# A nanobody against a Microbacterium SprT-like family protein

The target is an SprT-like family protein from Microbacterium: MSDADYDFPRDEVVWEAGFAKERQYAIEHGVDVYVFESIDALHRATGITTISAQSRAFPQPTANGVGAIILLAQPVTLSAIVHEVTHVGLFWARRTARRKQRAYGWLADHPEQIAELIGNLSAVIWHSLPEEIARE

The starting nanobody, numbered sequentially along its chain: QVQLQESGGGLVQPGGSLRLSCTASESISSFAYMGWYRQISGKERELVARIYSRTGYQDYSDSVKGRFTITRDNTKNTVYLQMNSLKRGDTAVYYCNALKYGKRGPLEIWGQGTQVTVSS

Predicted structure:
């Protein structure tokens, strides 16, 4: 597997987890989540100083079935999680539509699957965070 | 090495009840969540219920909502699945599952499974 998809230093990551594919929740591929110590640590790792979180959805799943990664920084809020999961979901929806050659119609035909993905993946990430990382 | 041991499976008639137990070899307060999956013969393993340590949030699949209840006893390092109003379609191998807090990589832990058979 190429490191280009995970091209960031991890020395300031304070928590990480992999969330596996869950077909019944419309989570079509695995998602790896990384939490950095601070926004400054995220900026150092990505080289991007205008973000407070980042998602990287892959054109092809990795060999281990990972379809996206999400980079967050302490304090992690539910709002940040939902924002990044939405980016992942919209990317996967567009890629599926292109692969099936149905760009607009696919989204109109599958709104519940997209809604379930966003809700379920966001909930899984949020509830899995340890107390010292999560901020309500 | 963390181990999960299921118990409580068996044969039951439709409409009956069973309670599954899953005991961990270490404190379950160190897990992000514990829960239950099942594998119906010929199908892929599916989530049944999950309980999260930090929030106490309980998540259920639509097919079991209102009939199954997941609970946790931290003093016994045990998670329970109370299964009421059982149907023939609930027949499956039930697996206990947990996610351990970790710095890197997937730290999912699985039990060996316990058979539940709903038949008259």

All structures and binding effects here come from computer prediction, not laboratory measurement.

## CDR3 near target Trp15

Q: What happens when the binder takes Tyr101→Arg, Gly102→Asn and Leu107→Glu, all in CDR3?

A: Computed binding goes down, so the starting design remains the parent sequence. Tyr101 lies against target Leu129 and Pro130, whereas arginine keeps Pro130 and trades Leu129 for Trp15. A charged side chain may suit this nonpolar patch less well. Asn102 only grazes the target, and position 107 stays clear.

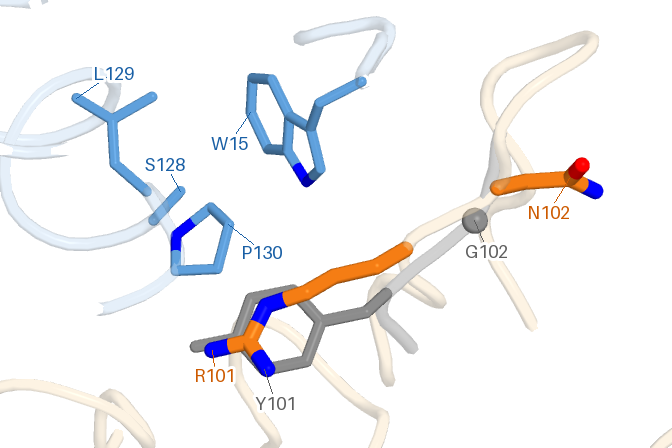
Tyr101→Arg and Gly102→Asn near target Trp15, Leu129 and Pro130, with old side chains gray, new ones orange and target residues blue. Only one of the repeated predictions is pictured each time, with dashes for its possible hydrogen bonds; only those that persist from model to model count as bonds in the text.

Q: What about Ile28→Leu in CDR1, with Lys100→Tyr and Tyr101→Asn in CDR3?

A: The modelled interface improves, and this becomes the parent sequence. Asn101 gives up the tyrosine's packing and hydrogen-bonds to target Trp15, while binder Asp59 gains packing against target Tyr25. Positions 28 and 100 make no lasting contact, so the short amide is the likeliest contributor, though it is not tested alone.

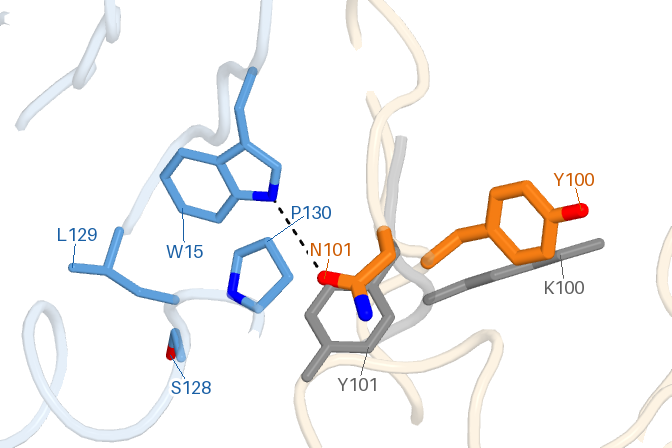
Tyr101→Asn and Lys100→Tyr near target Trp15, Ser128, Leu129 and Pro130.

## The loops around target His127 and Ser128

Q: How does the binder fare with Tyr52→His in CDR2, plus Asn101→Gly and Arg104→Gln in CDR3?

A: It ranks far worse, and the model cannot place it reliably. In the parent sequence, Tyr52 rests on Val124 and His127 of a target helix, and Arg104 only brushes the target. Histidine offers a smaller, more polar ring, and glycine cannot make Asn101's side-chain bond to Trp15. Either loss could matter.

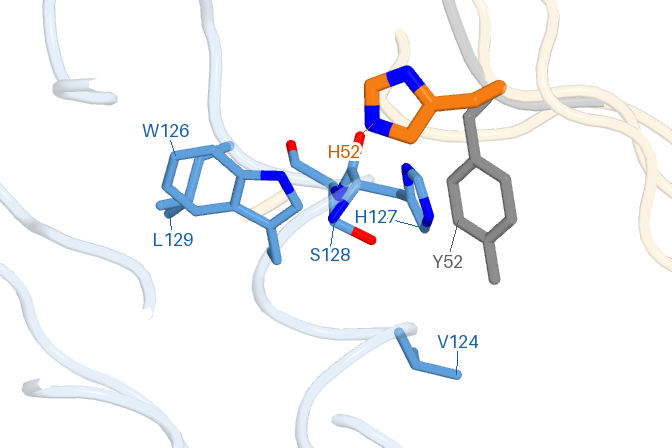
Tyr52→His near target Val124 and His127, with the variant laid onto the earlier pose.

Q: Suppose Tyr52→Phe comes with Ser30→Arg and Ala32→Gly in CDR1?

A: The modelled interaction gets weaker, and the parent sequence stands. Phe52 keeps target His127 but exchanges Val124 for Ser128, and Gly32 lacks the methyl group that packed on Ser128. Arg30 stays off the target, while binder Pro106 gains contact with Trp15. These shifts reveal no clear cause.

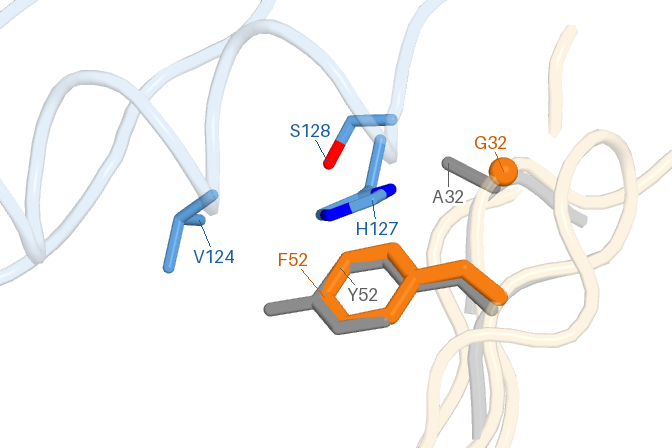
Tyr52→Phe and Ala32→Gly beside target Val124, His127 and Ser128.

Q: And if Ala32→Gly is instead combined with Gln58→Leu in CDR2 and Pro106→Ala in CDR3?

A: This design ranks better, and all three substitutions carry forward. Pro106 has no steady contact in the parent sequence, but Ala106 packs on target Trp15 and Ala17 and forms a backbone-to-backbone hydrogen bond with Glu16. Proline lacks a backbone NH and restricts the chain, so alanine plausibly lets CDR3 pair with this target strand. Gly32 again touches only lightly, Leu58 makes no steady contact, and binder Arg54 loses its packing on Pro130.

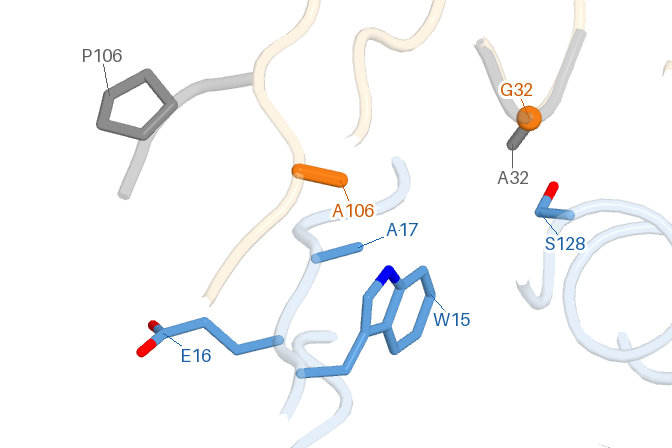
Pro106→Ala and Ala32→Gly near target Trp15, Glu16, Ala17 and Ser128, with the old binder laid onto the new pose.

## CDR2 and neighbouring CDR1

Q: What follows from Tyr33→Asn in CDR1, with Arg54→Trp and Asp59→Met in CDR2?

A: Computed binding falls steeply, leaving no dependable pose. Arg54 hydrogen-bonds to the backbone of target Trp126 and Leu129, at the end of the helix, and packs on Trp126, Glu131 and Ala134. Tryptophan lacks its flexible reach and multiple donors. Methionine is also unlikely to keep Asp59's hydrogen bond to target Tyr25, whereas Tyr33 has only a faint contact with Ser128 to lose.

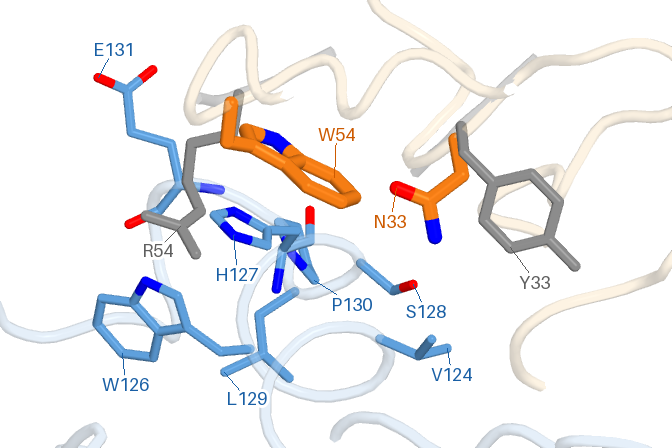
Arg54→Trp and Tyr33→Asn near target Trp126, Ser128, Leu129 and Glu131, with the variant laid onto the earlier pose.

Q: What if Arg54→Trp accompanies Tyr52→Leu and, in CDR3, Gly105→Arg?

A: The design again ranks far worse, with its placement uncertain. Besides losing the arginine at the helix end, it swaps the flat ring on target His127 and Ser128 for a branched chain. Gly105 scarcely touches target Glu16, and without a pose the effect of arginine there cannot be read.

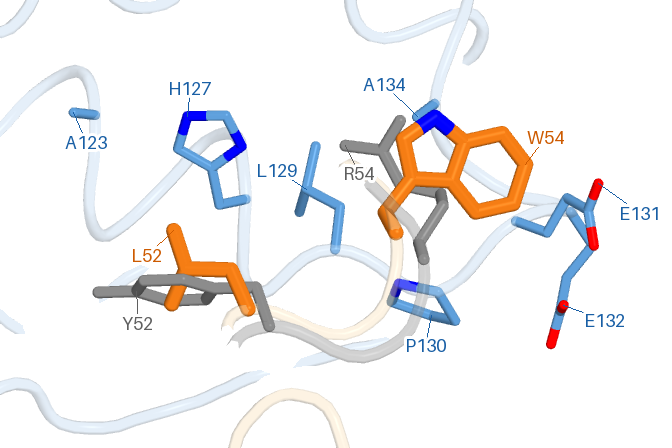
Arg54→Trp and Tyr52→Leu near target His127, Leu129, Glu131 and Ala134, with the variant laid onto the earlier pose.

Q: How do Gly32→Ser, Tyr33→Ile and, in CDR2, Arg50→Gly affect the binder?

A: They are predicted to impair binding severely, and no trustworthy pose emerges. All three original residues merely skim the target helix, so lost contacts explain little. Tyr33 and Arg50 may instead support the shape of the binding loops.

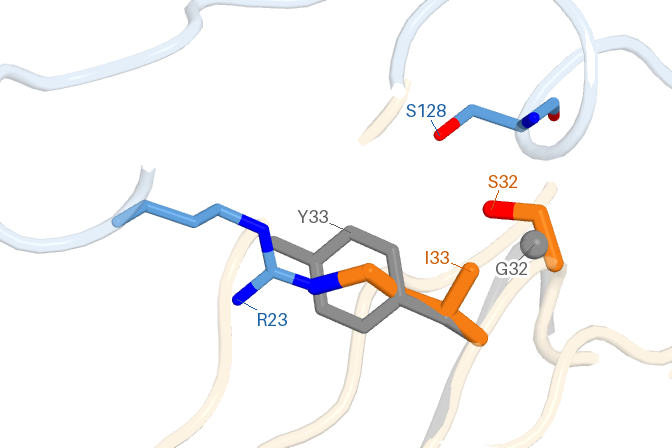
Gly32→Ser and Tyr33→Ile near target Arg23 and Ser128.

Q: What comes of changing only CDR2, with Arg50→Ser, Tyr52→Trp and Asp59→Asn?

A: The modelled interface deteriorates sharply, and the binder finds no settled position. Tryptophan may be too bulky where Tyr52 meets target His127 and Ser128. Asparagine matches Asp59 in size but is neutral and generally a weaker acceptor, which could loosen the bond to target Tyr25. Arg50's light touch on Val124 is also at stake.

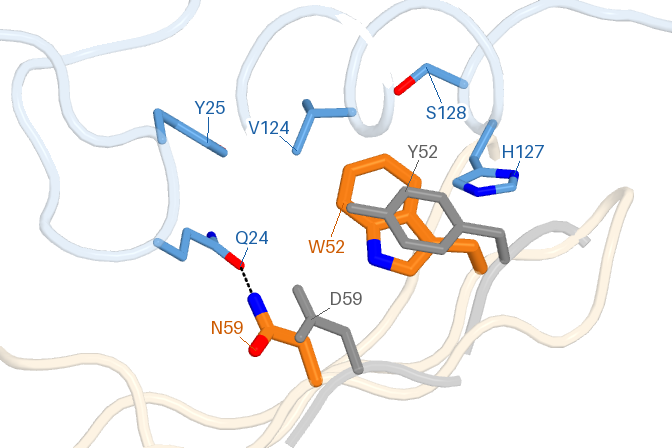
Tyr52→Trp and Asp59→Asn near target Tyr25, His127 and Ser128.

## The target strand and the helix end

Q: How does CDR3 respond to Leu99→Phe, Asn101→Gln and Arg104→Phe?

A: The modelled interaction gets much weaker, although a pose survives. Phe99 packs on target Ala17, Phe19 and Ser128, more closely than leucine does. However, the longer Gln101 bonds to the Ser128 backbone instead of Trp15, Phe104 loses arginine's hydrogen bond to the Val13 backbone, and binder Ala106 comes off Trp15. The extra packing apparently cannot offset a looser hold on the strand.

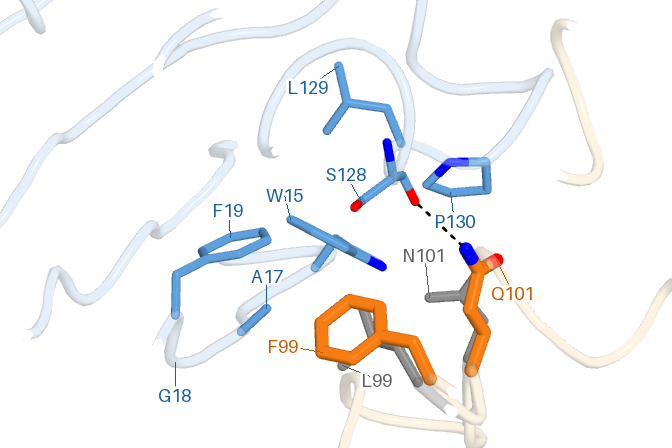
Leu99→Phe and Asn101→Gln near target Trp15, Ala17, Phe19 and Ser128.

Q: What do Arg54→Ser, Asp59→Asn and Ala106→His do together?

A: Computed binding drops a long way, and the pose becomes unreliable. Serine is probably too short to reach the target backbone as Arg54 does. Asparagine again alters the partner of target Tyr25, and histidine may crowd the spot where Ala106 meets Trp15 and Ala17. Three separate regions change, so no single substitution can be blamed.

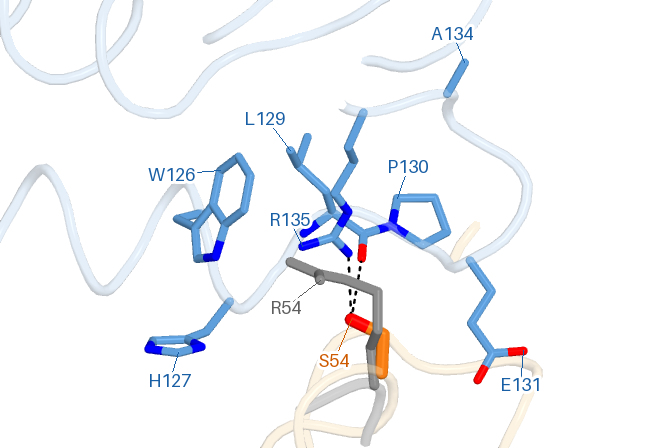
Arg54→Ser near target Trp126, Leu129, Glu131 and Ala134.

Q: Where do Tyr57→Phe in CDR2 and Leu99→Gln and Gly105→Arg in CDR3 lead?

A: They are predicted to improve binding, giving a new parent sequence. Arg105 packs against target Glu16 and forms a salt bridge with it, and binder Arg104 now bridges to Glu16 too. Phe57 keeps the ring contact with target His127, suggesting that the hydroxyl is dispensable, while Gln99 touches as lightly as leucine. Charge pairing is the most plausible gain, so the earlier drop involving Arg105 probably reflects its companion substitutions.

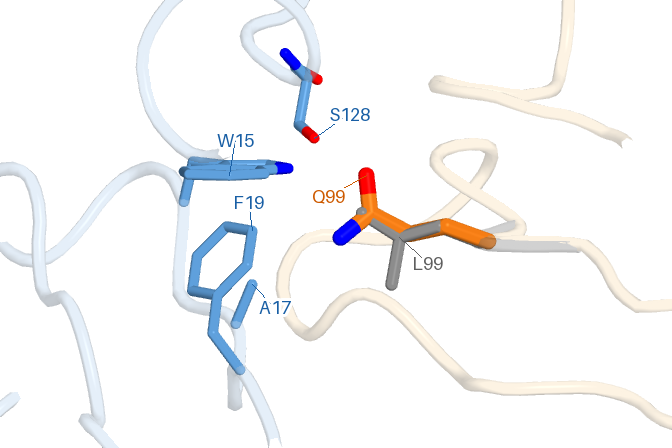
Leu99→Gln near target Trp15, Ala17, Phe19 and Ser128.

Q: What is the effect of Gly32→Ile, Asn101→Tyr and Arg104→Gly?

A: The design ranks far worse. In the parent sequence, Arg104 bonds to the target Arg10 backbone, packs on Val13 and Val14, and holds Glu16 by both backbone and charge; glycine just grazes Glu16. Tyr101 trades hydrogen bonds to Trp15 and the Ser128 backbone for packing on Pro130. Ile32 packs on Ser128, and salt bridges appear from binder Arg50 to target Glu22 and binder Arg105 to target Asp32. These gains seem insufficient, especially as Arg54 and Arg105 also shed some packing.

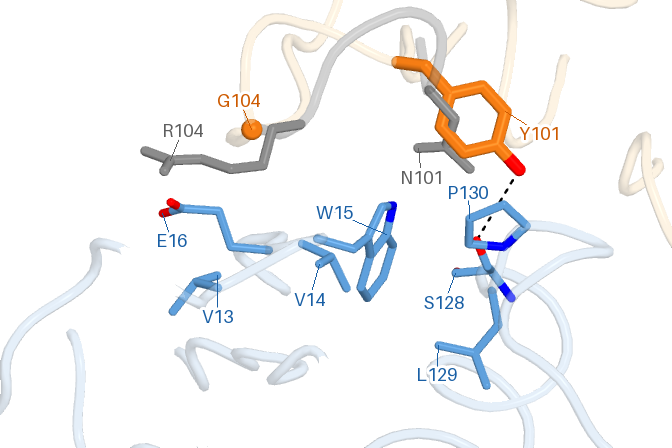
Arg104→Gly and Asn101→Tyr near target Val13, Val14, Trp15, Glu16 and Pro130.

Q: How does the binder take Tyr33→Ser, Tyr52→Phe and Arg54→Phe?

A: Its modelled interface deteriorates greatly, with no reliable placement. Phe54 can supply neither arginine's hydrogen bonds to the target backbone nor its salt bridge to target Glu136. An earlier design with Phe52 keeps its pose, so suspicion falls more on position 54, though losing Tyr33 may contribute.

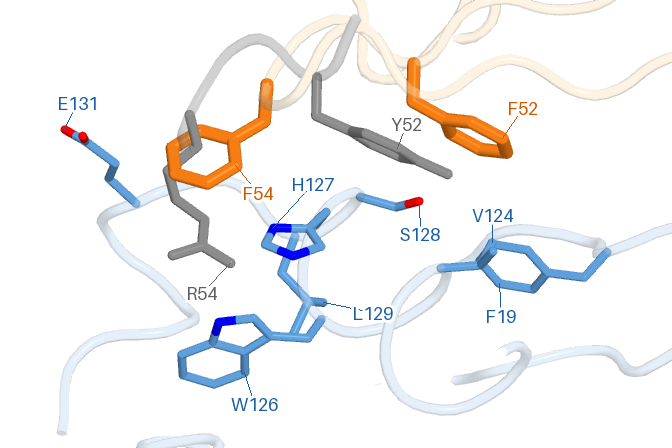
Arg54→Phe and Tyr52→Phe near target Trp126, His127, Leu129 and Glu131.

Q: What about Tyr52→Leu, Arg54→Tyr and Arg104→Glu?

A: Computed binding goes far down, and the model settles on no pose. Leucine removes the ring from target His127, tyrosine cannot pair its charge with Glu136 as arginine does, and Glu104 would probably repel target Glu16. The parent sequence is kept.

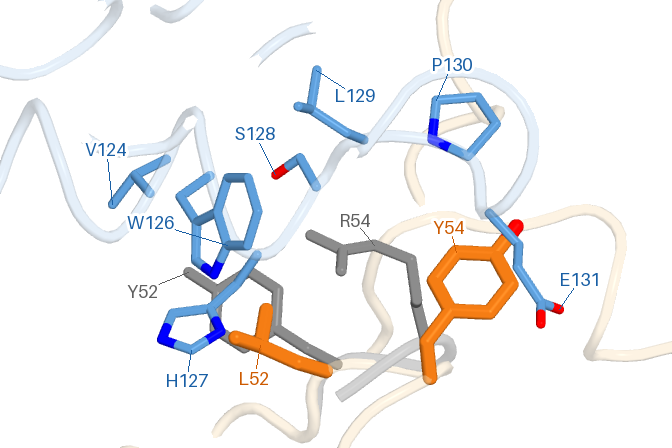
Tyr52→Leu and Arg54→Tyr near target Trp126, His127, Leu129 and Glu131, with the variant laid onto the earlier pose.

## The whole interface

The best design carries Ile28→Leu, Ala32→Gly, Tyr57→Phe, Gln58→Leu, Leu99→Gln, Lys100→Tyr, Tyr101→Asn, Gly105→Arg and Pro106→Ala. It ranks far better than the start, with a confidently predicted interface.

Its sequence is: QVQLQESGGGLVQPGGSLRLSCTASESLSSFGYMGWYRQISGKERELVARIYSRTGFLDYSDSVKGRFTITRDNTKNTVYLQMNSLKRGDTAVYYCNAQYNGKRRALEIWGQGTQVTVSS

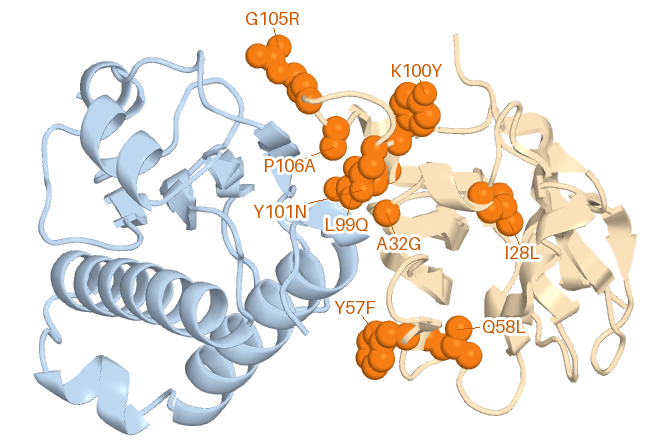
The final complex, with the target pale blue, the binder pale orange and side chains that differ from the start as orange spheres.

At the target helix, the predictions favor a CDR2 with Tyr52 and an aromatic residue at 57 against His127, Thr55 hydrogen-bonding to it, and Arg54 reaching the exposed backbone and Glu136. Every design replacing Arg54 loses its pose, although always alongside other substitutions.

Along the target strand, they favor a short amide at binder position 101 for Trp15, arginines at 104 and 105 for Glu16, and a small residue at 106 that allows backbone pairing. On the target's Glu22–Tyr25 loop, binder Asp59 and the unvaried framework residues Tyr37 and Leu47 add hydrogen bonds and packing.

The predictions argue against trading these polar contacts for bulk, removing the positive charge at 104, or assuming that lightly touching residues such as Tyr33 and Arg50 are free to change.